Biochemist: A histidine on one of the target's loops sits among the antibody's aromatic rings. The target is a helix-turn-helix transcriptional regulator from Oxalobacter, and the binder is an Fv.

The target: MLYFAHYSNINLIIMSKLKECRKKHGLSLQLVSDELNISVSHLSRIERGRQVPSPDLAERLSDFFHGEVSEMEILYPQRFSQ

The starting design: VH: EVQLQESGPSLVKPSQTLSLTCSVTGDSIRPYSWSWIRKFPGNKLEYMGYIIFLGITGYHPSLKSRISITRDTSKNQYYLQLNSVTTEDTATYYCARGGFRYWGQGTSVTVSS VL: DIVLTQSPATLSVTPGDSVSLSCRASQSVSDFLHWYQQKSHESPRLLIKYISFRLSGIPSRFSGSGSGTDFTLSINSVETEDFGMYFCQQTLFEPWTFGGGTKLEIK

Modelled complex:
């Protein structure tokens, strides 16, 4: 079964570059959310492409990972998931 | 607002260690990456290196043998040490946050006997 | 290391002129090309990220364009406050590198 069977990648992002980067470093949603002073559910929605962060938050997230995930990959996750 | 300020000596003798401090106000240094950049006479900019959350550092290959970047989150400061300086290390030194939106004012360092 | 070559080294213009500053990369840097202004006795000021995304507070007379290896910073109707150094920077490959700069000066 393809993991896109129910949704296309333009409608739902299962694993954004931001989520990949966070999991690669073994960091929980709670840890990153606490460090950046946002809610866990807010970060989860951003990672899944359900909410577009402000440009300021995208910058802070990218800076947290020293640009390993770029602001562009955070703001436009569907562009980079294909 | 985030503000960065470099401090340290303006004159260092060849073979000594250059030590600079970046003091940060307006946000914690802990969750971000922090960089050192220098501008040589003649307006050439060089990215020297960084320190990130978790304390991991990355350095320009030409400096790797003599550079050290460290931090003290309790003082909200991070530091540059550059060993065995020569006159070629004469530059203005800047601290900056990883996205390069926030820079210090720069501190001029002359290496001279 | 990725070399960024900026040209011309110096542009002498009169306020009101429109100018273009070139930055060429030794290999593709994709979208990871950024532009800075540095006036005398000031720190660098980030103007544009990712080729064309102007930061908040940067006047609309500044714009960026290009792709891959060939990039341009355009300033429409230069104002007296615009004189100074302009640098491009790439952040795709470590070590991150800057161009040699273009000096924009009054004619």
């Amino acid at each position: 079964m393809l993991y896109f069977a129910h949704y296309s990648n333009i409608n739902l992002i299962i694993m954004s570059k931001l989520k990949e980067c966070r999991k690669k470093h073994g960091l929980s949603l709670q840890l990153v959310s606490d460090e950046l002073n946002i809610s866990v559910s807010h970060l989860s929605r951003i990672e899944r492409g359900r909410q577009v962060p402000s440009p300021d938050l995208a910058e802070r997230l990218s800076d947290f990972f020293h640009g390993e995930v770029s602001e562009m990959e955070i703001l436009y996750p569907q562009r980079f998931s294909q | 607002e985030v503000q960065l300020q470099e401090s340290g000596p303006s004159l260092v003798k060849p073979s000594q260690t250059l030590s600079l401090t970046c003091s940060v106000t307006g946000d914690s240094i802990r969750p971000y990456s922090w960089s050192w950049i220098r501008k040589f006479p003649g307006n050439k900019l060089e990215y020297m290196g960084y320190i990130i959350f978790l304390g991991i550092t990355g350095y320009h290959p030409s400096l790797k043998s003599r550079i050290s970047i460290t931090r003290d989150t309790s003082k909200n400061q991070y530091y540059l040490q550059l060993n065995s300086v020569t006159t070629e290390d004469t530059a203005t030194y800047y601290c900056a946050r990883g996205g390069f939106r926030y820079w210090g004012q720069g501190t001029s360092v002359t290496v001279s006997s | 290391d990725i070399v960024l070559t900026q040209s011309p080294a110096t542009l002498s213009v009169t306020p009101g002129d429109s100018v273009s500053l070139s930055c060429r990369a030794s290999q593709s840097v994709s979208d990871f090309l950024h532009w800075y202004q540095q006036k005398s006795h000031e720190s660098p000021r980030l103007l544009i990220k990712y080729i064309s995304f102007r930061l908040s507070g940067i006047p609309s007379r500044f714009s960026g364009s290009g792709s891959g290896t060939d990039f341009t910073l355009s300033i429409n109707s230069v104002e007296t406050e615009d004189f100074g150094m302009y640098f491009c920077q790439q952040t795709l490959f470590e070590p991150w590198t800057f161009g040699g700069g273009t000096k924009l000066e009054i004619k």

Structural biologist: That is His66. Numbering runs sequentially along each chain; binder residues are called heavy or light, and all others are the target's. Every structure and outcome here comes from computation, with no measurement behind it.

Biochemist: The first step is light D31F, where the aspartate forms a salt bridge with Arg79. Which way would binding move?

Structural biologist: Upward, the prediction says, so the change stays. Light Phe31 lies against Met72 and Phe80, and covering that hydrophobic patch probably outweighs the lost charge pair.

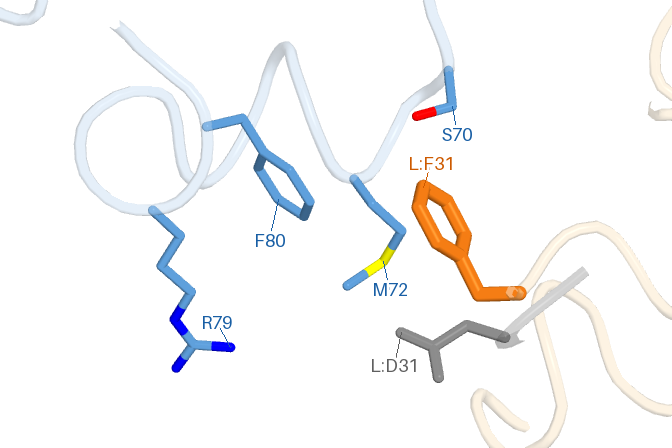
Light D31F, with the old side chain gray, the new one orange, and target Met72, Arg79 and Phe80 blue. Throughout, dashed lines are the polar contacts of just the one model drawn; the text counts only contacts that most of the models share.

Biochemist: Heavy Gly98 only grazes Asp63. Is heavy G98H harmful or helpful?

Structural biologist: Harmful, as modelled, so glycine remains. The histidine reaches Asp63, His66 and Gly67, but heavy Arg97 loses its salt bridge to Asp63 and heavy Tyr32 leaves Arg60. The added bulk may displace its neighbours.

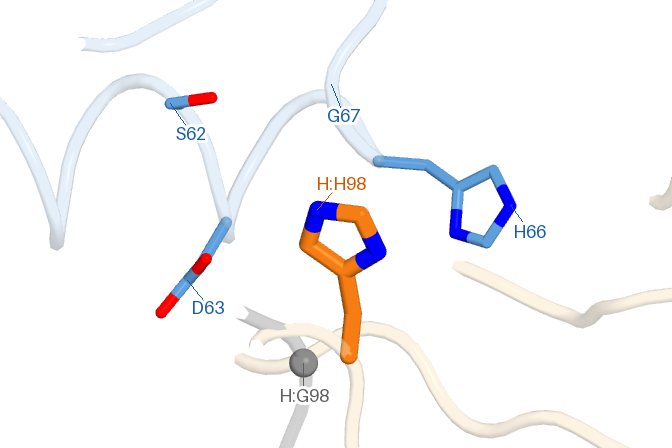
Heavy G98H beside target Asp63, His66 and Gly67.

Biochemist: Light Tyr50 lies along Ser70, Glu71 and Met72, hydrogen-bonding to Glu71. Characterise the outcome of light Y50N.

Structural biologist: Impaired binding is predicted, and the change is dropped. Asparagine just brushes Ser70, apparently too short to replace the ring and its hydroxyl.

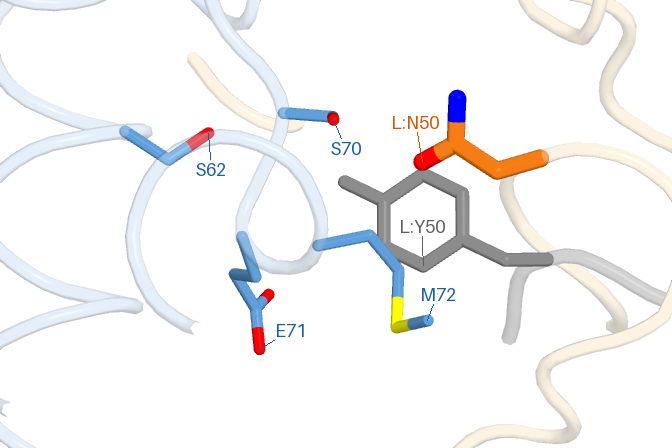
Light Y50N with target Ser70, Glu71 and Met72.

Biochemist: Heavy Arg30 pairs with Glu35, heavy Ser33 hydrogen-bonds to His66, and heavy Phe53 touches Leu31, Glu35 and Phe64. Is binding impaired by heavy R30L+S33T+F53D?

Structural biologist: Yes, severely in the prediction, so none is kept. No reliable bound arrangement emerges, so contacts cannot explain it. Removing a positive charge and adding a negative one near Glu35 could hurt, but no single change is isolated.

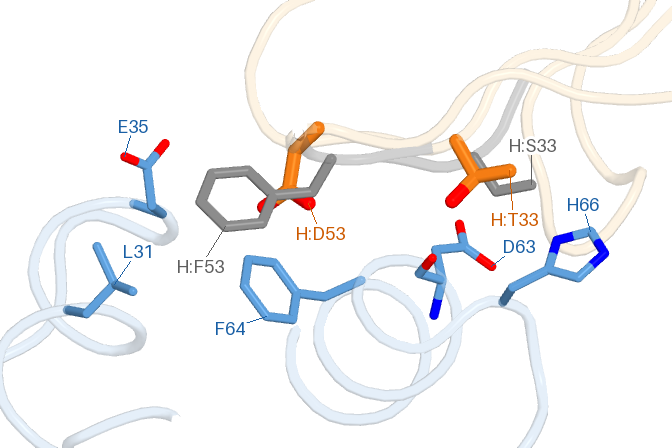
Heavy F53D+S33T laid onto the earlier design's pose, near target Glu35, Phe64 and His66.

Biochemist: Heavy Tyr50 rests against His66. With heavy Y50K, would binding get stronger?

Structural biologist: No, it is expected to weaken greatly, so tyrosine stays. The variant cannot be placed with confidence; my inference is that a flexible, charged chain substitutes poorly for an aromatic wall beside His66.

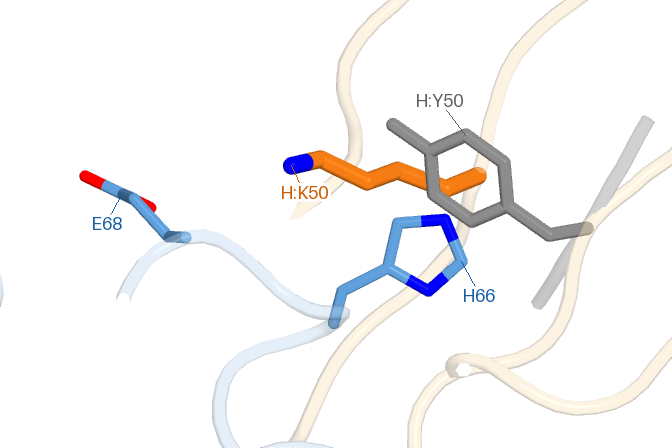
Heavy Y50K near target His66 and Glu68.

Biochemist: Heavy Tyr32 touches Leu36 and hydrogen-bonds to Arg60. If the best design so far acquires heavy Y32N, where does binding go?

Structural biologist: Probably nowhere; the prediction is about flat, and the change is not adopted. Asparagine settles against Asp63 instead, which suggests the ring's contacts are replaceable.

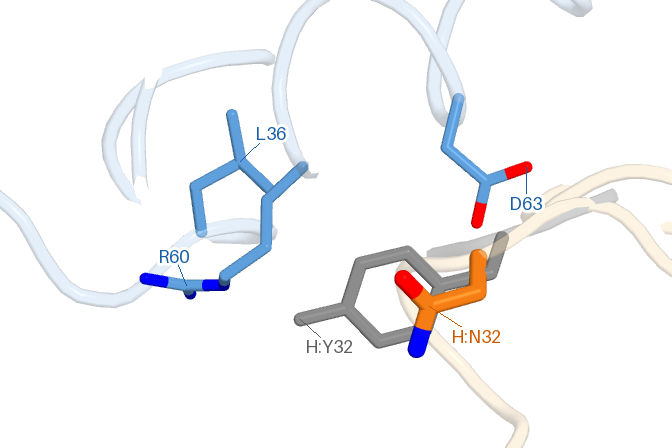
Heavy Y32N with target Leu36, Arg60 and Asp63.

Biochemist: Heavy Gly99 hydrogen-bonds to Asp63 through its backbone. Does heavy G99T help or harm?

Structural biologist: It helps predicted binding and is carried forward. Threonine keeps the backbone bond and adds one from its hydroxyl, likely securing the Asp63 carboxylate more firmly.

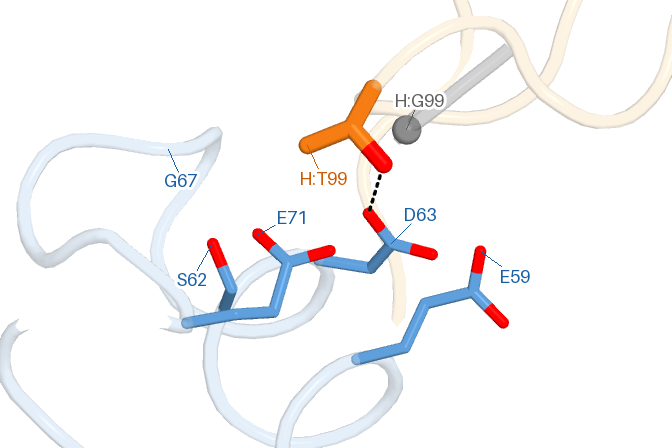
Heavy G99T near target Glu59, Ser62 and Asp63.

Biochemist: Heavy Tyr32 contacts Leu36, Arg60 and Asp63; heavy Ser33 bonds to His66 and the Asp63 backbone; light Phe31 covers Met72, Glu73 and Phe80. How would you characterise heavy Y32F + heavy S33Y + light F31Y?

Structural biologist: Greatly impaired binding, as computed, and all are discarded. Heavy Phe32 loses the hydrogen bond to Arg60, while light Tyr31 gains one to Glu73 but leaves Met72. Heavy Tyr33 spreads from Asp63 to His66 without serine's hydrogen bonds. Crowding there is plausible, though the changes cannot be separated.

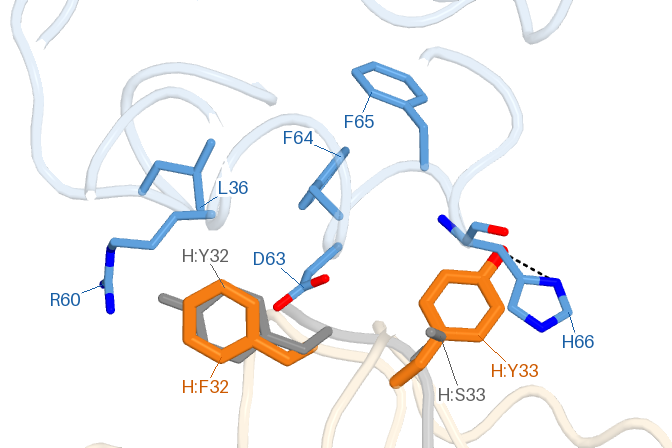
Heavy Y32F+S33Y with target Arg60, Asp63, Phe64 and His66.

Biochemist: Does heavy S33D alone impair binding, given that serine's bonds to Asp63 and His66?

Structural biologist: Yes, predicted binding falls sharply, so serine stays. Aspartate still bonds to His66, but the backbone link to Asp63 disappears, as does the bond from heavy Tyr47 to His66. This spot seems to need a small, neutral residue.

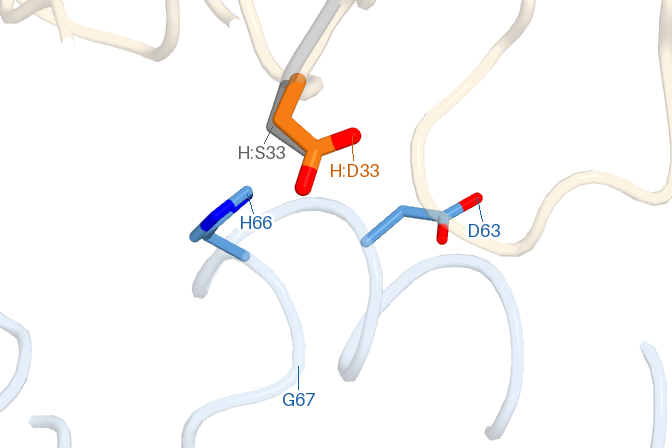
Heavy S33D beside target Asp63, His66 and Gly67.

Biochemist: Heavy Arg30 pairs with Glu35, heavy Tyr32 meets Leu36, Arg60 and Asp63, and light Phe32 touches Ser70. Would heavy R30K + heavy Y32S + light F32M strengthen binding?

Structural biologist: No, it is predicted to stay about the same, and the set is left behind. Lysine preserves the salt bridge and methionine the Ser70 contact. Serine hardly reaches the target, again suggesting that the heavy Tyr32 ring is dispensable.

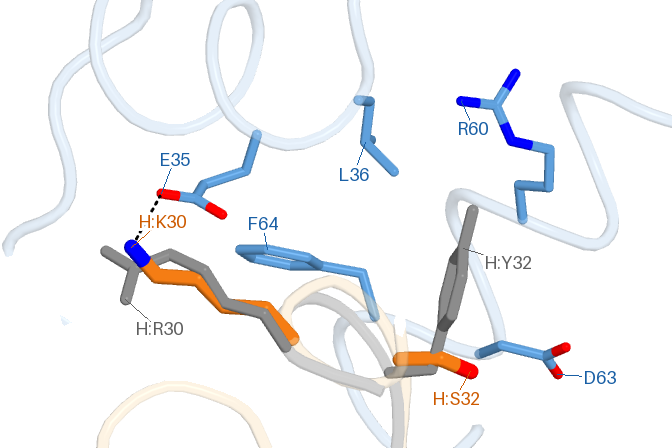
Heavy Y32S+R30K with target Glu35, Leu36, Arg60 and Asp63.

Biochemist: Heavy Ser35 has only glancing contact with His66. Which direction would heavy S35N take binding?

Structural biologist: Most likely neither, by the prediction, so serine remains. Asparagine is just as peripheral, and contact shifts around heavy Thr99 and heavy Pro31 seem to bring no net benefit.

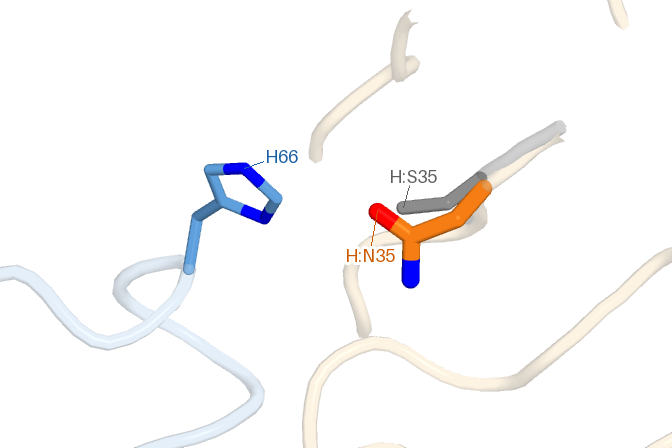
Heavy S35N near target His66.

Biochemist: Heavy Ile52 leans on His66. Is heavy I52M harmful or helpful?

Structural biologist: Helpful, as computed, and it joins the best design so far. Methionine contacts Phe65 as well as His66, probably because its unbranched chain reaches further, although heavy Pro31 slips off Glu35.

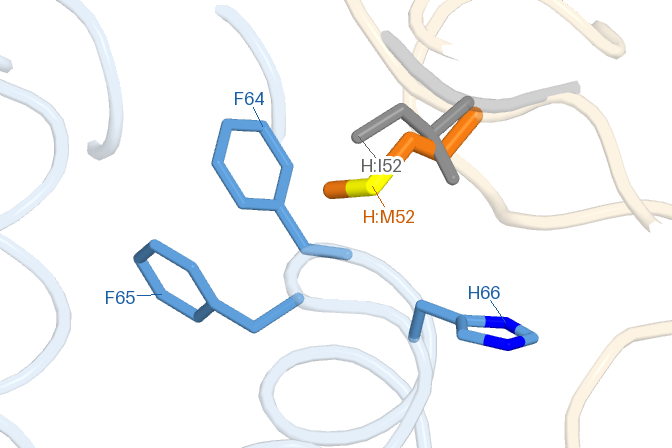
Heavy I52M with target Phe64, Phe65 and His66.

Biochemist: Light Tyr50 spans Ser70 to Met72, now bonding to both the backbone and side chain of Glu71. What is the outcome of light Y50A?

Structural biologist: Weaker predicted binding, so tyrosine is retained. Alanine merely skims Met72. As with asparagine, the likely cost is losing both the ring's packing and its hold on Glu71.

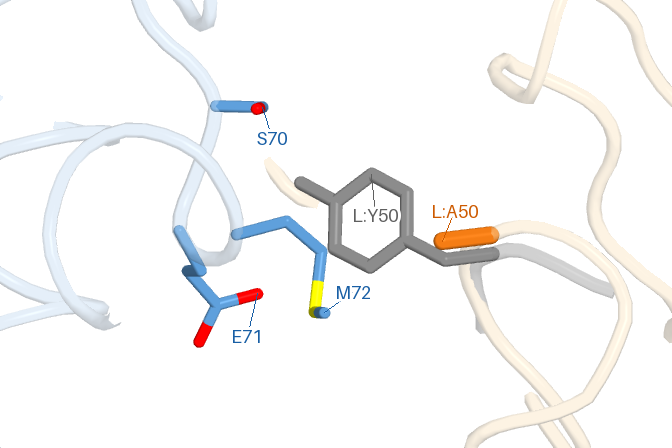
Light Y50A beside target Ser70, Glu71 and Met72.

Biochemist: Heavy Ser33 bonds to Asp63 and His66, heavy Phe53 touches Leu27, Leu31, Glu35 and Phe64, and heavy Arg97 pairs with Asp63. Is binding impaired by heavy S33V+F53Y+R97E?

Structural biologist: Yes, the computed loss is large, and nothing is kept. Valine touches His66 without serine's bonds, tyrosine bonds to Glu35 but leaves the hydrophobic residues, and glutamate puts negative charge beside Asp63. Each could contribute.

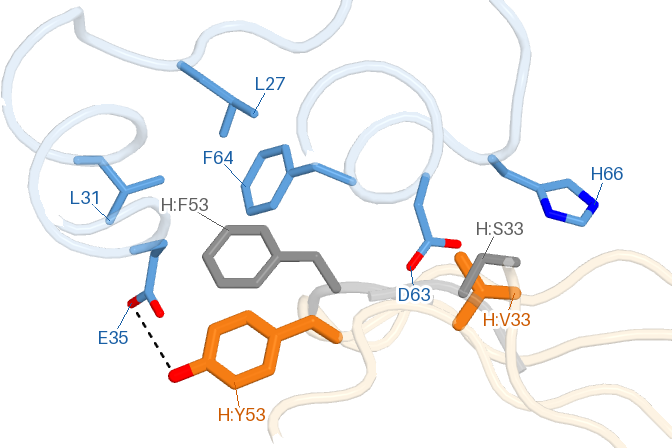
Heavy F53Y+S33V with target Leu27, Glu35, Asp63 and His66.

Biochemist: Light Phe32 sits against Ser70. Would light F32P make binding stronger?

Structural biologist: No, modelled binding is about level, so it is passed over. Proline makes no lasting contact, but light Phe31 picks up Ser70, perhaps compensating.

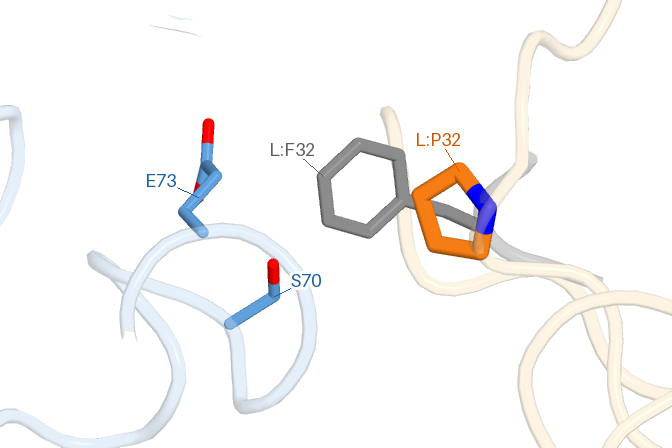
Light F32P near target Ser70 and Glu73.

Biochemist: Heavy Met52 contacts Phe65 and His66, heavy Phe100 has no consistent target contact, and light Phe32 meets Ser70. Where would heavy M52K + heavy F100L + light F32M move binding?

Structural biologist: Upward, by the prediction, and all three are kept. Lysine only brushes His25, Phe64, His66 and Glu68, leucine stays off the target, and methionine retains Ser70. Those contacts do not explain the gain. Elsewhere, heavy Arg97 adds a salt bridge and heavy Tyr102 a hydrogen bond to Glu59, so their loop may have adjusted, but no single change can take the credit.

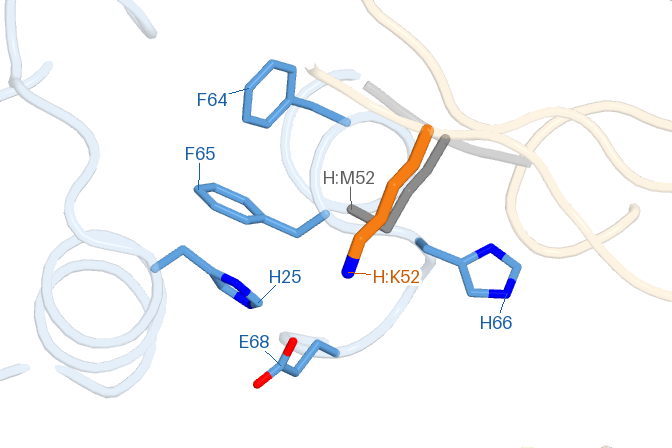
Heavy M52K with target His25, Phe65, His66 and Glu68.

Biochemist: Which design comes out best overall?

Structural biologist: That one, carrying heavy I52K+G99T+F100L and light D31F+F32M. It is predicted to bind far better than the start, with a confidently modelled interface.

Its sequence: VH: EVQLQESGPSLVKPSQTLSLTCSVTGDSIRPYSWSWIRKFPGNKLEYMGYIKFLGITGYHPSLKSRISITRDTSKNQYYLQLNSVTTEDTATYYCARGTLRYWGQGTSVTVSS VL: DIVLTQSPATLSVTPGDSVSLSCRASQSVSFMLHWYQQKSHESPRLLIKYISFRLSGIPSRFSGSGSGTDFTLSINSVETEDFGMYFCQQTLFEPWTFGGGTKLEIK

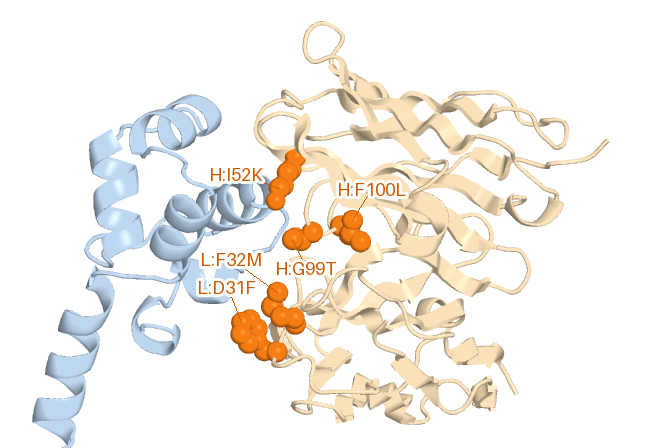
The final complex, with the target pale blue, the binder pale orange, and side chains that differ from the start as orange spheres.

Biochemist: What does this target want from a binder?

Structural biologist: The predictions favor surrounding His66 with heavy Tyr47, heavy Tyr50 and light Trp96, alongside a small, neutral heavy Ser33. Acidic Glu59 and Asp63 suit positive charges and hydrogen-bond donors: heavy Arg97, heavy Arg101, heavy Thr99 and heavy Tyr102. Around Glu71, Met72 and Phe80, they favor a tyrosine at light 50 and a hydrophobic ring at light 31. Heavy Phe53 covers Leu27 and Phe64, though it is never changed alone.

Heavy 32 and light 32 appear tolerant. The predictions argue against bulk at heavy 98, removing the ring at position 50 of either chain, and placing negative charge near Asp63.